# Fitting two helices to a charged face of an ArsR regulator

Arginine and lysine pose a double problem for a binder: each carries a positive charge at the end of a flexible, partly greasy chain. This site on a DNA-binding ArsR family transcriptional regulator from Bacillota mixes both with polar and small hydrophobic side chains, spread over helices and strands.

The target sequence: MRNLNDMTEYIEKAELLKTVAHPVRLCIVQGLMEQGECNVNHMQSCLHIPQSTISQHLAKMRSGGVLKCRREGVEVYYQVANEVICQVVRALFSKSGGA

The starting design, an 80-residue minibinder that meets the target mainly with its second and third helices: MTARERFNILKERAEDVAEIAERIKEEFEDKEEVEDLKFTQEDFINYAGKWSEEEIEESIEVFKEELEELEELVEEALSR

Modelled complex:
């Protein structure tokens, strides 16, 4: 058990989890894990929520270290950049069939 | 001032700081983080062109936070 006066690692892990603790964000992350990468237009077509809402979630997840992005021409594509988050999301959904 | 007018002021700031970031790109400790910030801002600006006043109003603080993050990284690089 770690010294309670040195909480740095726990704070970092808690903040990472808080970054994805939102239904839309979990949906985006899971979709990106399945598809590899995606732009905002494609996400909107799948999620049926406003582009402005999607853009806000993407910005927060990039700032929180969950996503990274790349530019190709005028398009920006997002992908999951955190293996711990991939493992967490995988665990959350891995045995959810039928029940 | 309308939300669109307030956003346009922030957009101009973002374009200015992105230009500085490109000019000094070799000075950054984490070049990938700076590139991701720039691309996220560009993407935000590109889509925001067609958003309603309400959508801009709901989004402006998130955009401002991202802009301030890039401004901070630029300021740190210039002061080293």
């Amino acid at each position: 058990m770690r010294n309670l006066n040195d909480m740095t690692e726990y704070i970092e892990k808690a903040e990472l989890l808080k970054t994805v603790a939102h239904p839309v964000r979990l949906c985006i992350v899971q979709g990106l894990m399945e598809q590899g990468e995606c732009n905002v237009n494609h996400m909107q077509s799948c999620l049926h929520i406003p582009q402005s809402t999607i853009s806000q979630h993407l910005a927060k997840m990039r700032s929180g270290g969950v996503l990274k992005c790349r530019r190709e021409g005028v398009e920006v594509y997002y992908q999951v950049a955190n293996e711990v988050i991939c493992q967490v999301v995988r665990a959350l959904f891995s045995k959810s069939g039928g029940a | 001032m309308t939300a669109r007018e307030r956003f346009n002021i922030l957009k101009e700031r973002a374009e200015d700081v992105a230009e500085i970031a490109e000019r000094i790109k070799e000075e950054f400790e984490d070049k990938e983080e700076v590139e991701d910030l720039k691309f996220t801002q560009e993407d935000f600006i590109n889509y925001a062109g067609k958003w309603s006043e309400e959508e801009i109003e709901e989004s402006i603080e998130v955009f401002k936070e991202e802009l301030e993050e890039l401004e901070e990284l630029v300021e740190e690089a210039l002061s080293r």

All structures and binding outcomes here are computed by a predictive model, not measured. A script makes each mutant from the parent, meaning the best design so far.

## The strands and the neighboring helix

What does F39L/V62A do? Binder F39 lies against target C69, R70, R71 and V76, while binder V62 meets target Q56 and K60. The pair is predicted to weaken binding. L39 keeps the same neighbors, but A62 loses K60. Both smaller side chains probably bury less surface.

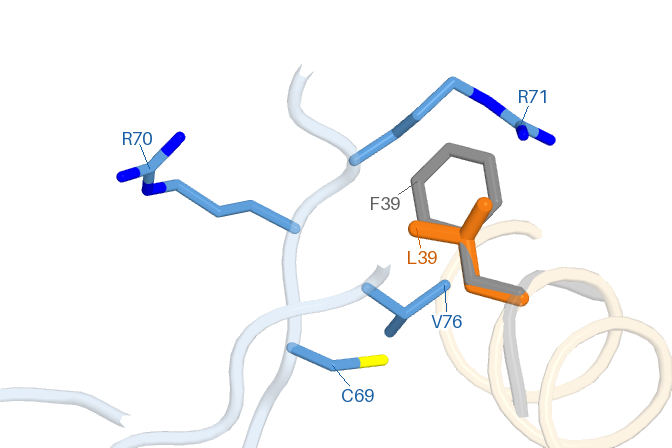
F39L beside target C69, R70, R71 and V76, with the old side chain gray, the new one orange and target residues blue. In every panel, a dashed line is a polar contact in that particular model; the text counts only contacts that most of the models share.

How does E55Q/E65H/E66H fare? Binder E55 hydrogen-bonds to target S52, and E65 forms a salt bridge with target K60. E66 bridges to target R62 and also contacts its A59 and S63. The result is a large predicted loss. The model cannot place this mutant reliably, perhaps because three negative charges vanish opposite a positive surface.

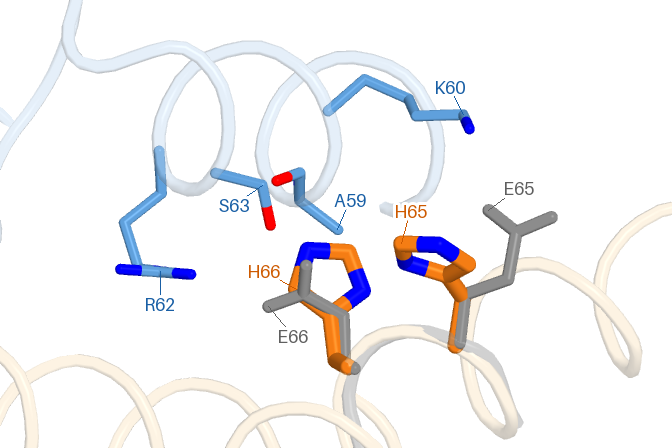
E66H and E65H overlaid on the parent's pose, with target A59, K60, R62 and S63.

What about L37E/E58Q? Binder L37 rests against target R62, and E58 grazes target Q56. Binding is predicted to weaken sharply, and no dependable arrangement emerges. Glutamate may be a poor substitute for leucine against arginine's carbon chain, though neither change is tested alone.

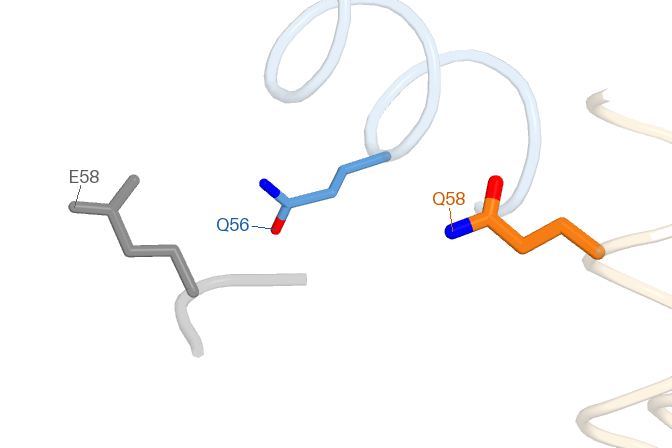
E58Q overlaid on the parent's pose, with target Q56.

What follows from F44Y/E69D? Binder F44 touches target S55 and Q56, while E69 forms a salt bridge with target R62 and a hydrogen bond with its S63. The mutant is predicted to impair binding severely. Y44 meets target S55 and A59, and D69 has no lasting contact. Aspartate keeps the charge but, one carbon shorter, may lack the reach.

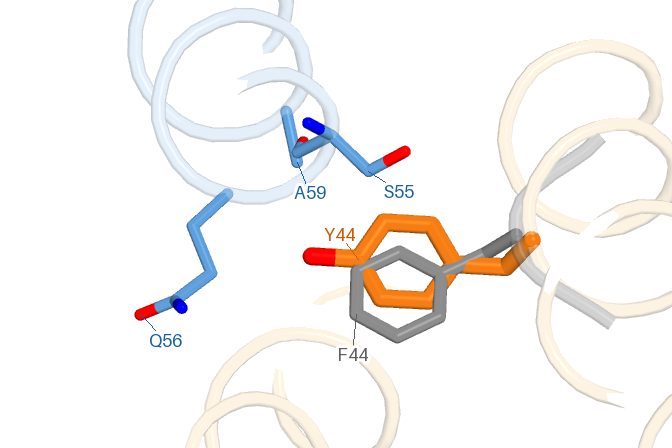
F44Y with target S55, Q56 and A59.

Where does E42K/E66D lead? Binder E42 and E66 form salt bridges with target R71 and R62, respectively. It brings a large predicted loss and leaves the binder's placement uncertain. Repulsion between the new lysine and R71 plausibly contributes.

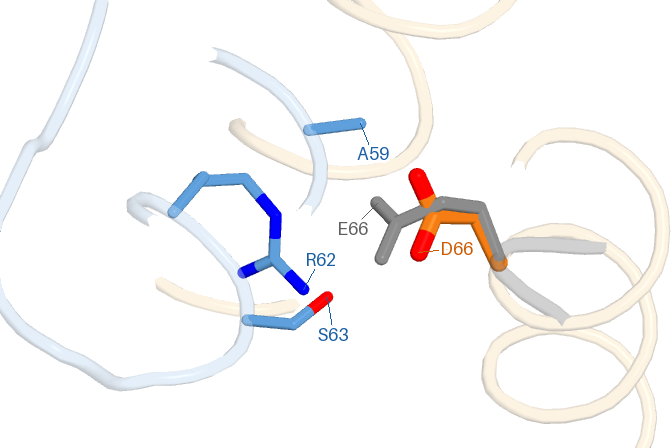
E66D overlaid on the parent's pose, with target A59, R62 and S63.

What happens with D36N/F39Y? Binder D36 sits against target R62, K68 and C69, and F39 covers the target's strands. This is a predicted gain, and the mutant becomes the parent. Both positions keep their neighbors, and N36 adds a hydrogen bond to the backbone of C69. Asparagine can donate a hydrogen bond where charged aspartate cannot, which may help, although Y39 could share the credit.

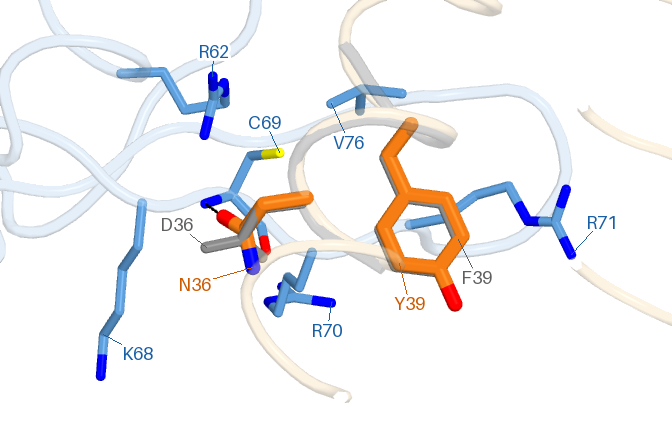
F39Y and D36N with target R62, K68, C69, R70, R71 and V76.

## Both ends of the binder's second helix

How does the site take F44M/Y47N? Binder F44 touches target S55, while Y47 lies across target V40, N41 and Q51, hydrogen-bonding to N41. The changes are predicted to weaken binding greatly. M44 has no steady partner and N47 retains only Q51, so losing both rings may leave this end poorly filled.

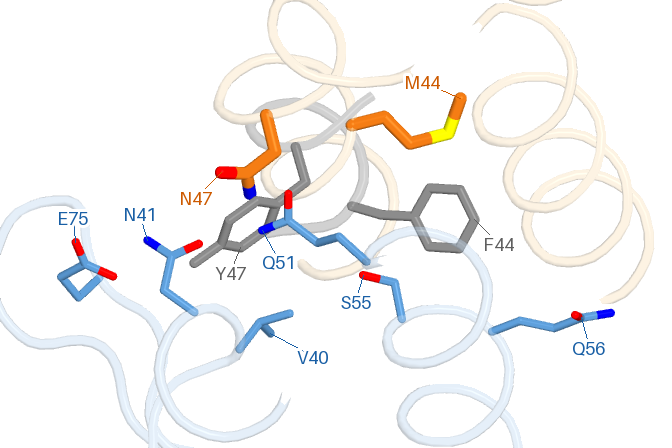
Y47N and F44M with target V40, N41, Q51, S55, Q56 and E75.

What comes of N36D/V62N? Binder N36 bonds to the backbone of target C69, and V62 leans on target Q56 and K60. The predicted loss is large, with no trustworthy placement. Giving up the donor at 36 while making 62 polar may disturb both helices' contacts.

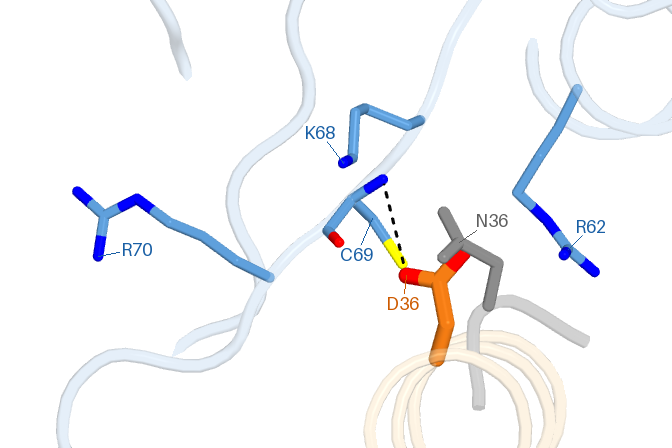
N36D with target R62, K68, C69 and R70.

And E33R/Y47S? Binder E33 only brushes target R62, whereas Y47 engages target V40, N41 and Q51. Predicted binding is essentially unchanged, and the parent stays. R33 brings a like charge near R62, S47 makes only glancing contact, and binder V62 and E69 lose contacts with target K60 and S63. Binder E55 gains a hydrogen bond to target S52, but the contacts do not really explain the tolerance.

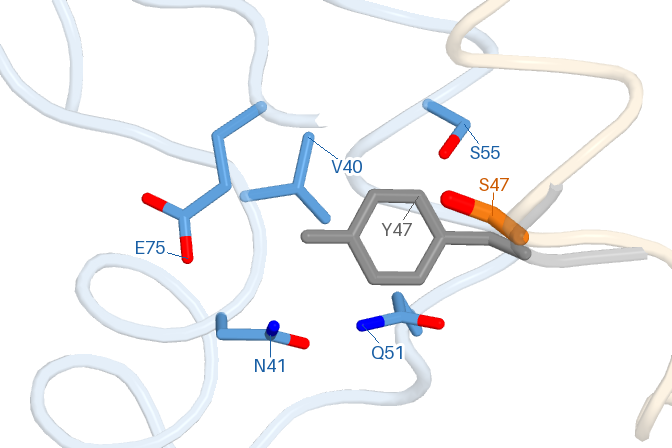
Y47S with target V40, N41, Q51, S55 and E75.

## Around the target's Q56, K60 and R62

What is the effect of S59G/E65T/E66R? Binder S59 hydrogen-bonds to target Q56, while E65 and E66 pair with target K60 and R62. The trio is predicted to impair binding heavily, and the model settles on no clear complex. Glycine may loosen the helix, and arginine may repel R62.

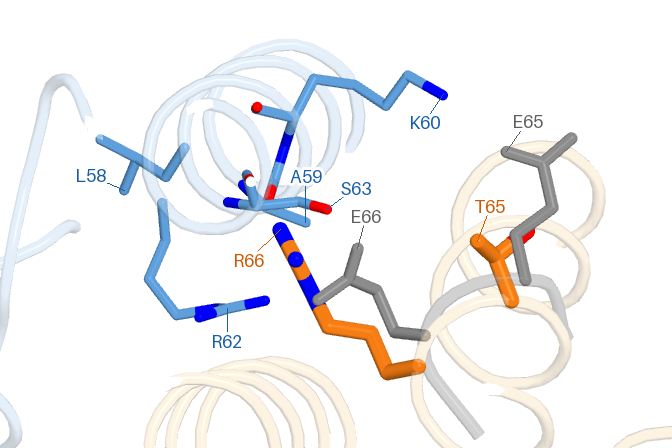
E66R and E65T overlaid on the parent's pose, with target L58, A59, K60, R62 and S63.

How does E19A/L37I compare? Binder E19, in the first helix, has no steady target contact, and L37 touches target R62. The pair is predicted to improve binding, and both changes carry forward. I37 still meets R62, and binder E55 gains a hydrogen bond to target S52. A subtle adjustment in packing is possible, but the cause is unclear.

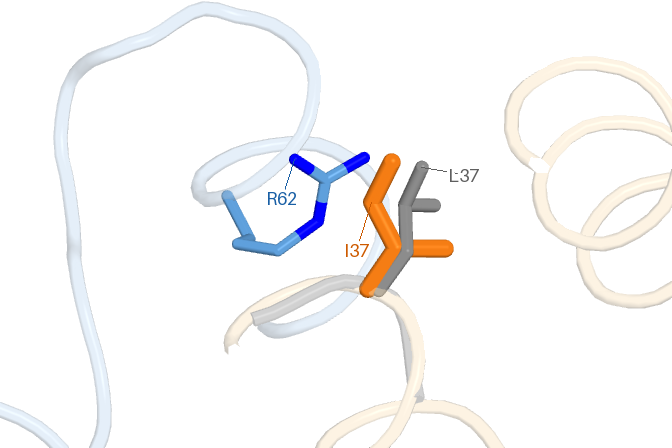
L37I beside target R62.

What does E33K/N46R bring? Binder E33 has no lasting contact in this parent, and N46 skims target V74. A large predicted loss follows. Neither new side chain holds the target, yet the binder shifts: its N36 leaves target K68 and C69, its Y39 and T40 pick up target R62, and its Y47 hydrogen-bonds to target Q51. Added positive charge may drive the move.

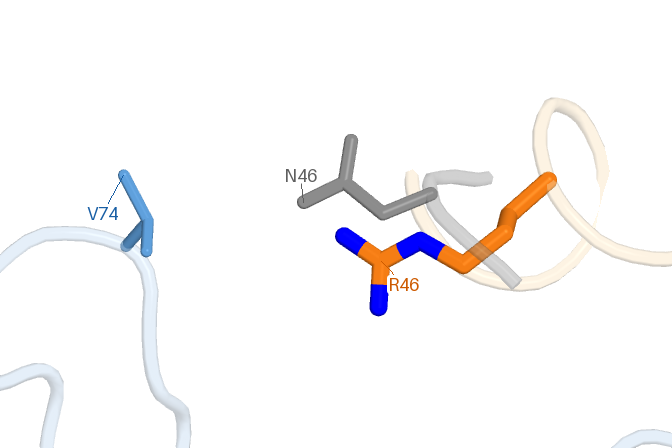
N46R beside target V74.

How does S59H/E66Y turn out? Binder S59 bonds to target Q56, and E66 meets target A59 and R62. Predicted binding is much weaker. H59 keeps the hydrogen bond, and Y66 trades the salt bridge for packing and a bond to A59's backbone. However, binder Y39 loses target C69 and W51 loses packing against target Q51, suggesting that the bulkier residues disturb the wider fit.

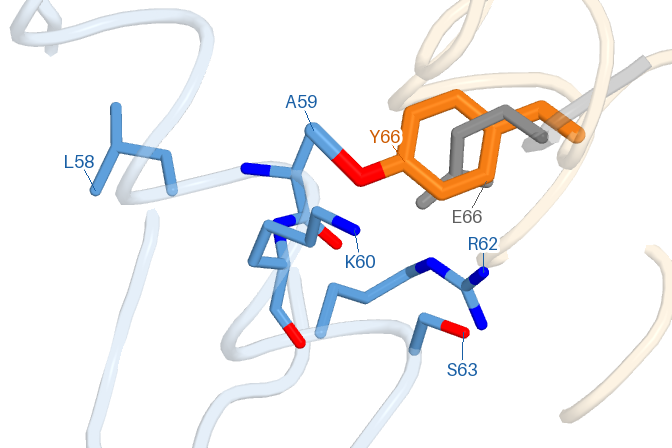
E66Y with target L58, A59, K60, R62 and S63.

## Across the two-helix face

What results from N36S/V62T? Binder N36 holds the backbone of target C69, and V62 contacts target Q56 and K60. This mutant is predicted to impair binding. S36 scarcely reaches its neighbors, while T62 keeps valine's partners. Serine is probably too short for the backbone bond.

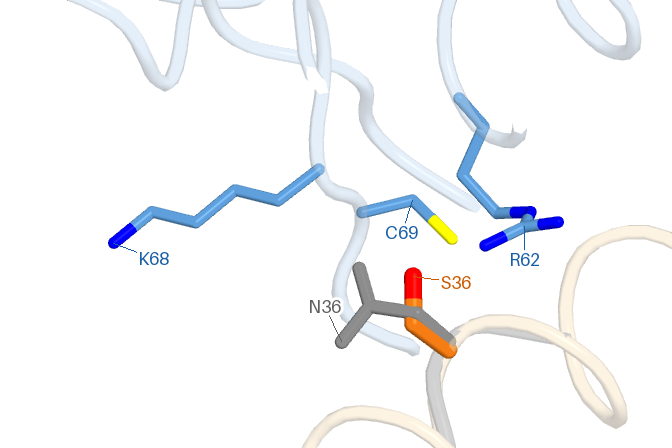
N36S with target R62, K68 and C69.

What about E42Y/V62Q? Binder E42 pairs with target R71, and V62 rests on target Q56 and K60. The outcome is a predicted loss. Y42 hydrogen-bonds to R71 and touches target V74 and V76, but binder Y39 loses V76, and Q62 meets only target A59. The new contacts apparently cannot replace the salt bridge and earlier packing.

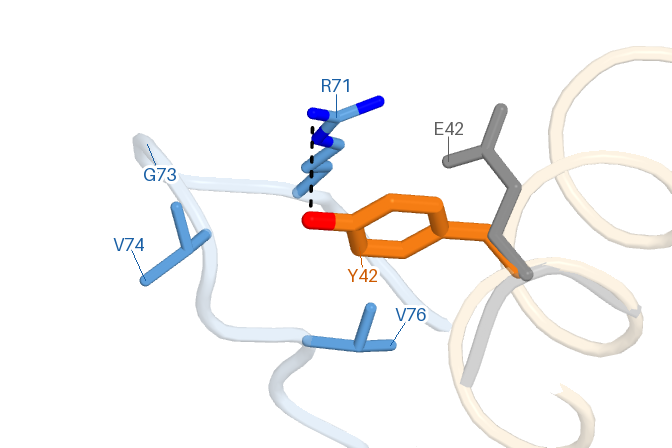
E42Y with target R71, G73, V74 and V76.

Where does F44M/Y47H/E66T land? Binder F44 touches target S55, Y47 spans target V40, N41 and Q51, and E66 meets target A59 and R62. The combination is predicted to strengthen binding and becomes the parent. H47 keeps only Q51, M44 and T66 make faint contact, and binder S59 loses its hydrogen bond to target Q56. These thinner contacts do not explain the gain. Since M44 also appears in the unfavorable F44M/Y47N, its companions seem to matter.

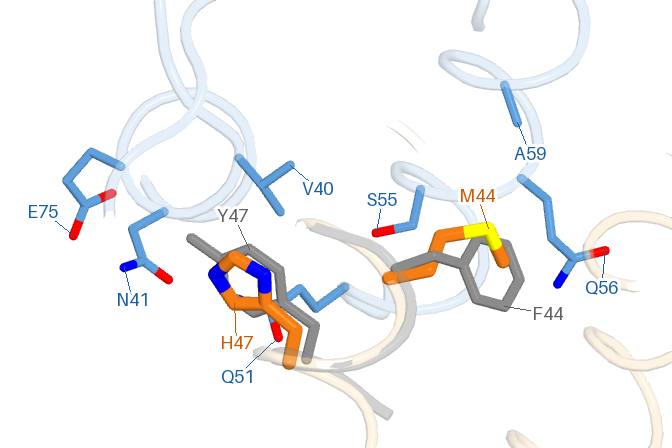
Y47H and F44M with target V40, N41, Q51, S55, Q56, A59 and E75.

How does T40V/E42Q/H47N fare? Binder T40 touches target A59 and hydrogen-bonds to its R62, E42 pairs with target R71, and H47 meets target Q51. Binding is predicted to weaken steeply, and the binder cannot be placed with confidence. Removing both a hydroxyl and a negative charge may cost it its hold on the two arginines.

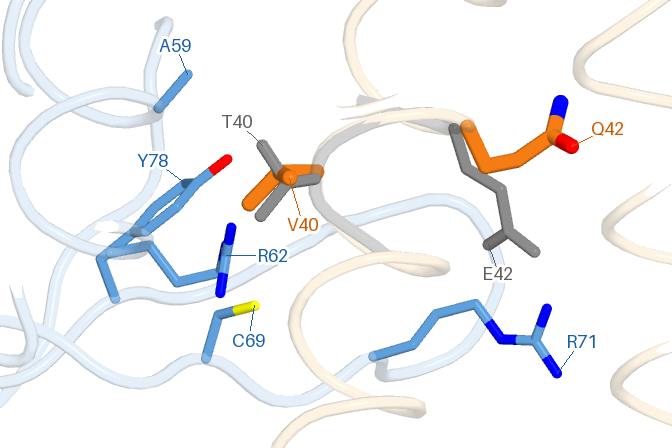
T40V and E42Q overlaid on the parent's pose, with target A59, R62, C69, R71 and Y78.

## The whole interface

The best design carries E19A/D36N/L37I/F39Y/F44M/Y47H/E66T, with a confidently modelled interface and a large predicted gain over the start.

Its sequence: MTARERFNILKERAEDVAAIAERIKEEFEDKEEVENIKYTQEDMINHAGKWSEEEIEESIEVFKETLEELEELVEEALSR

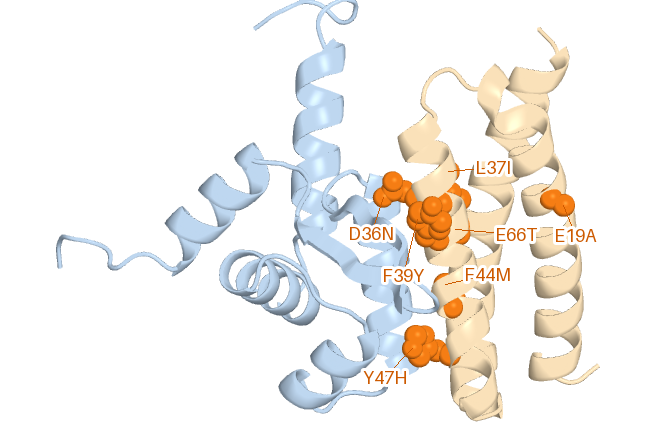
The final complex, with the target pale blue, the binder pale orange and side chains that differ from the start as orange spheres.

Against the target's strands, the predictions favor an amide at binder position 36 to reach the backbone, an aromatic ring at 39 and glutamate at 42 for target R71. Binder D43 bonds to target Y78, and W51 covers target Q51, S52 and S55, though neither is varied.

Along the target's helix, they favor small hydrophobic packing from binder V62, an aliphatic residue at 37, a hydroxyl at 40, and glutamates at 55, 65 and 69 facing target S52, K60 and R62. Binder M44, H47 and T66 are favored as a set, so neither tyrosine at 47 nor a salt bridge at 66 is essential.

The predictions generally disfavor added positive charge, shortened acids, polar replacements at 62 and bulky residues at 59 and 66 together. Because every mutant combines changes, each single-position preference remains an inference.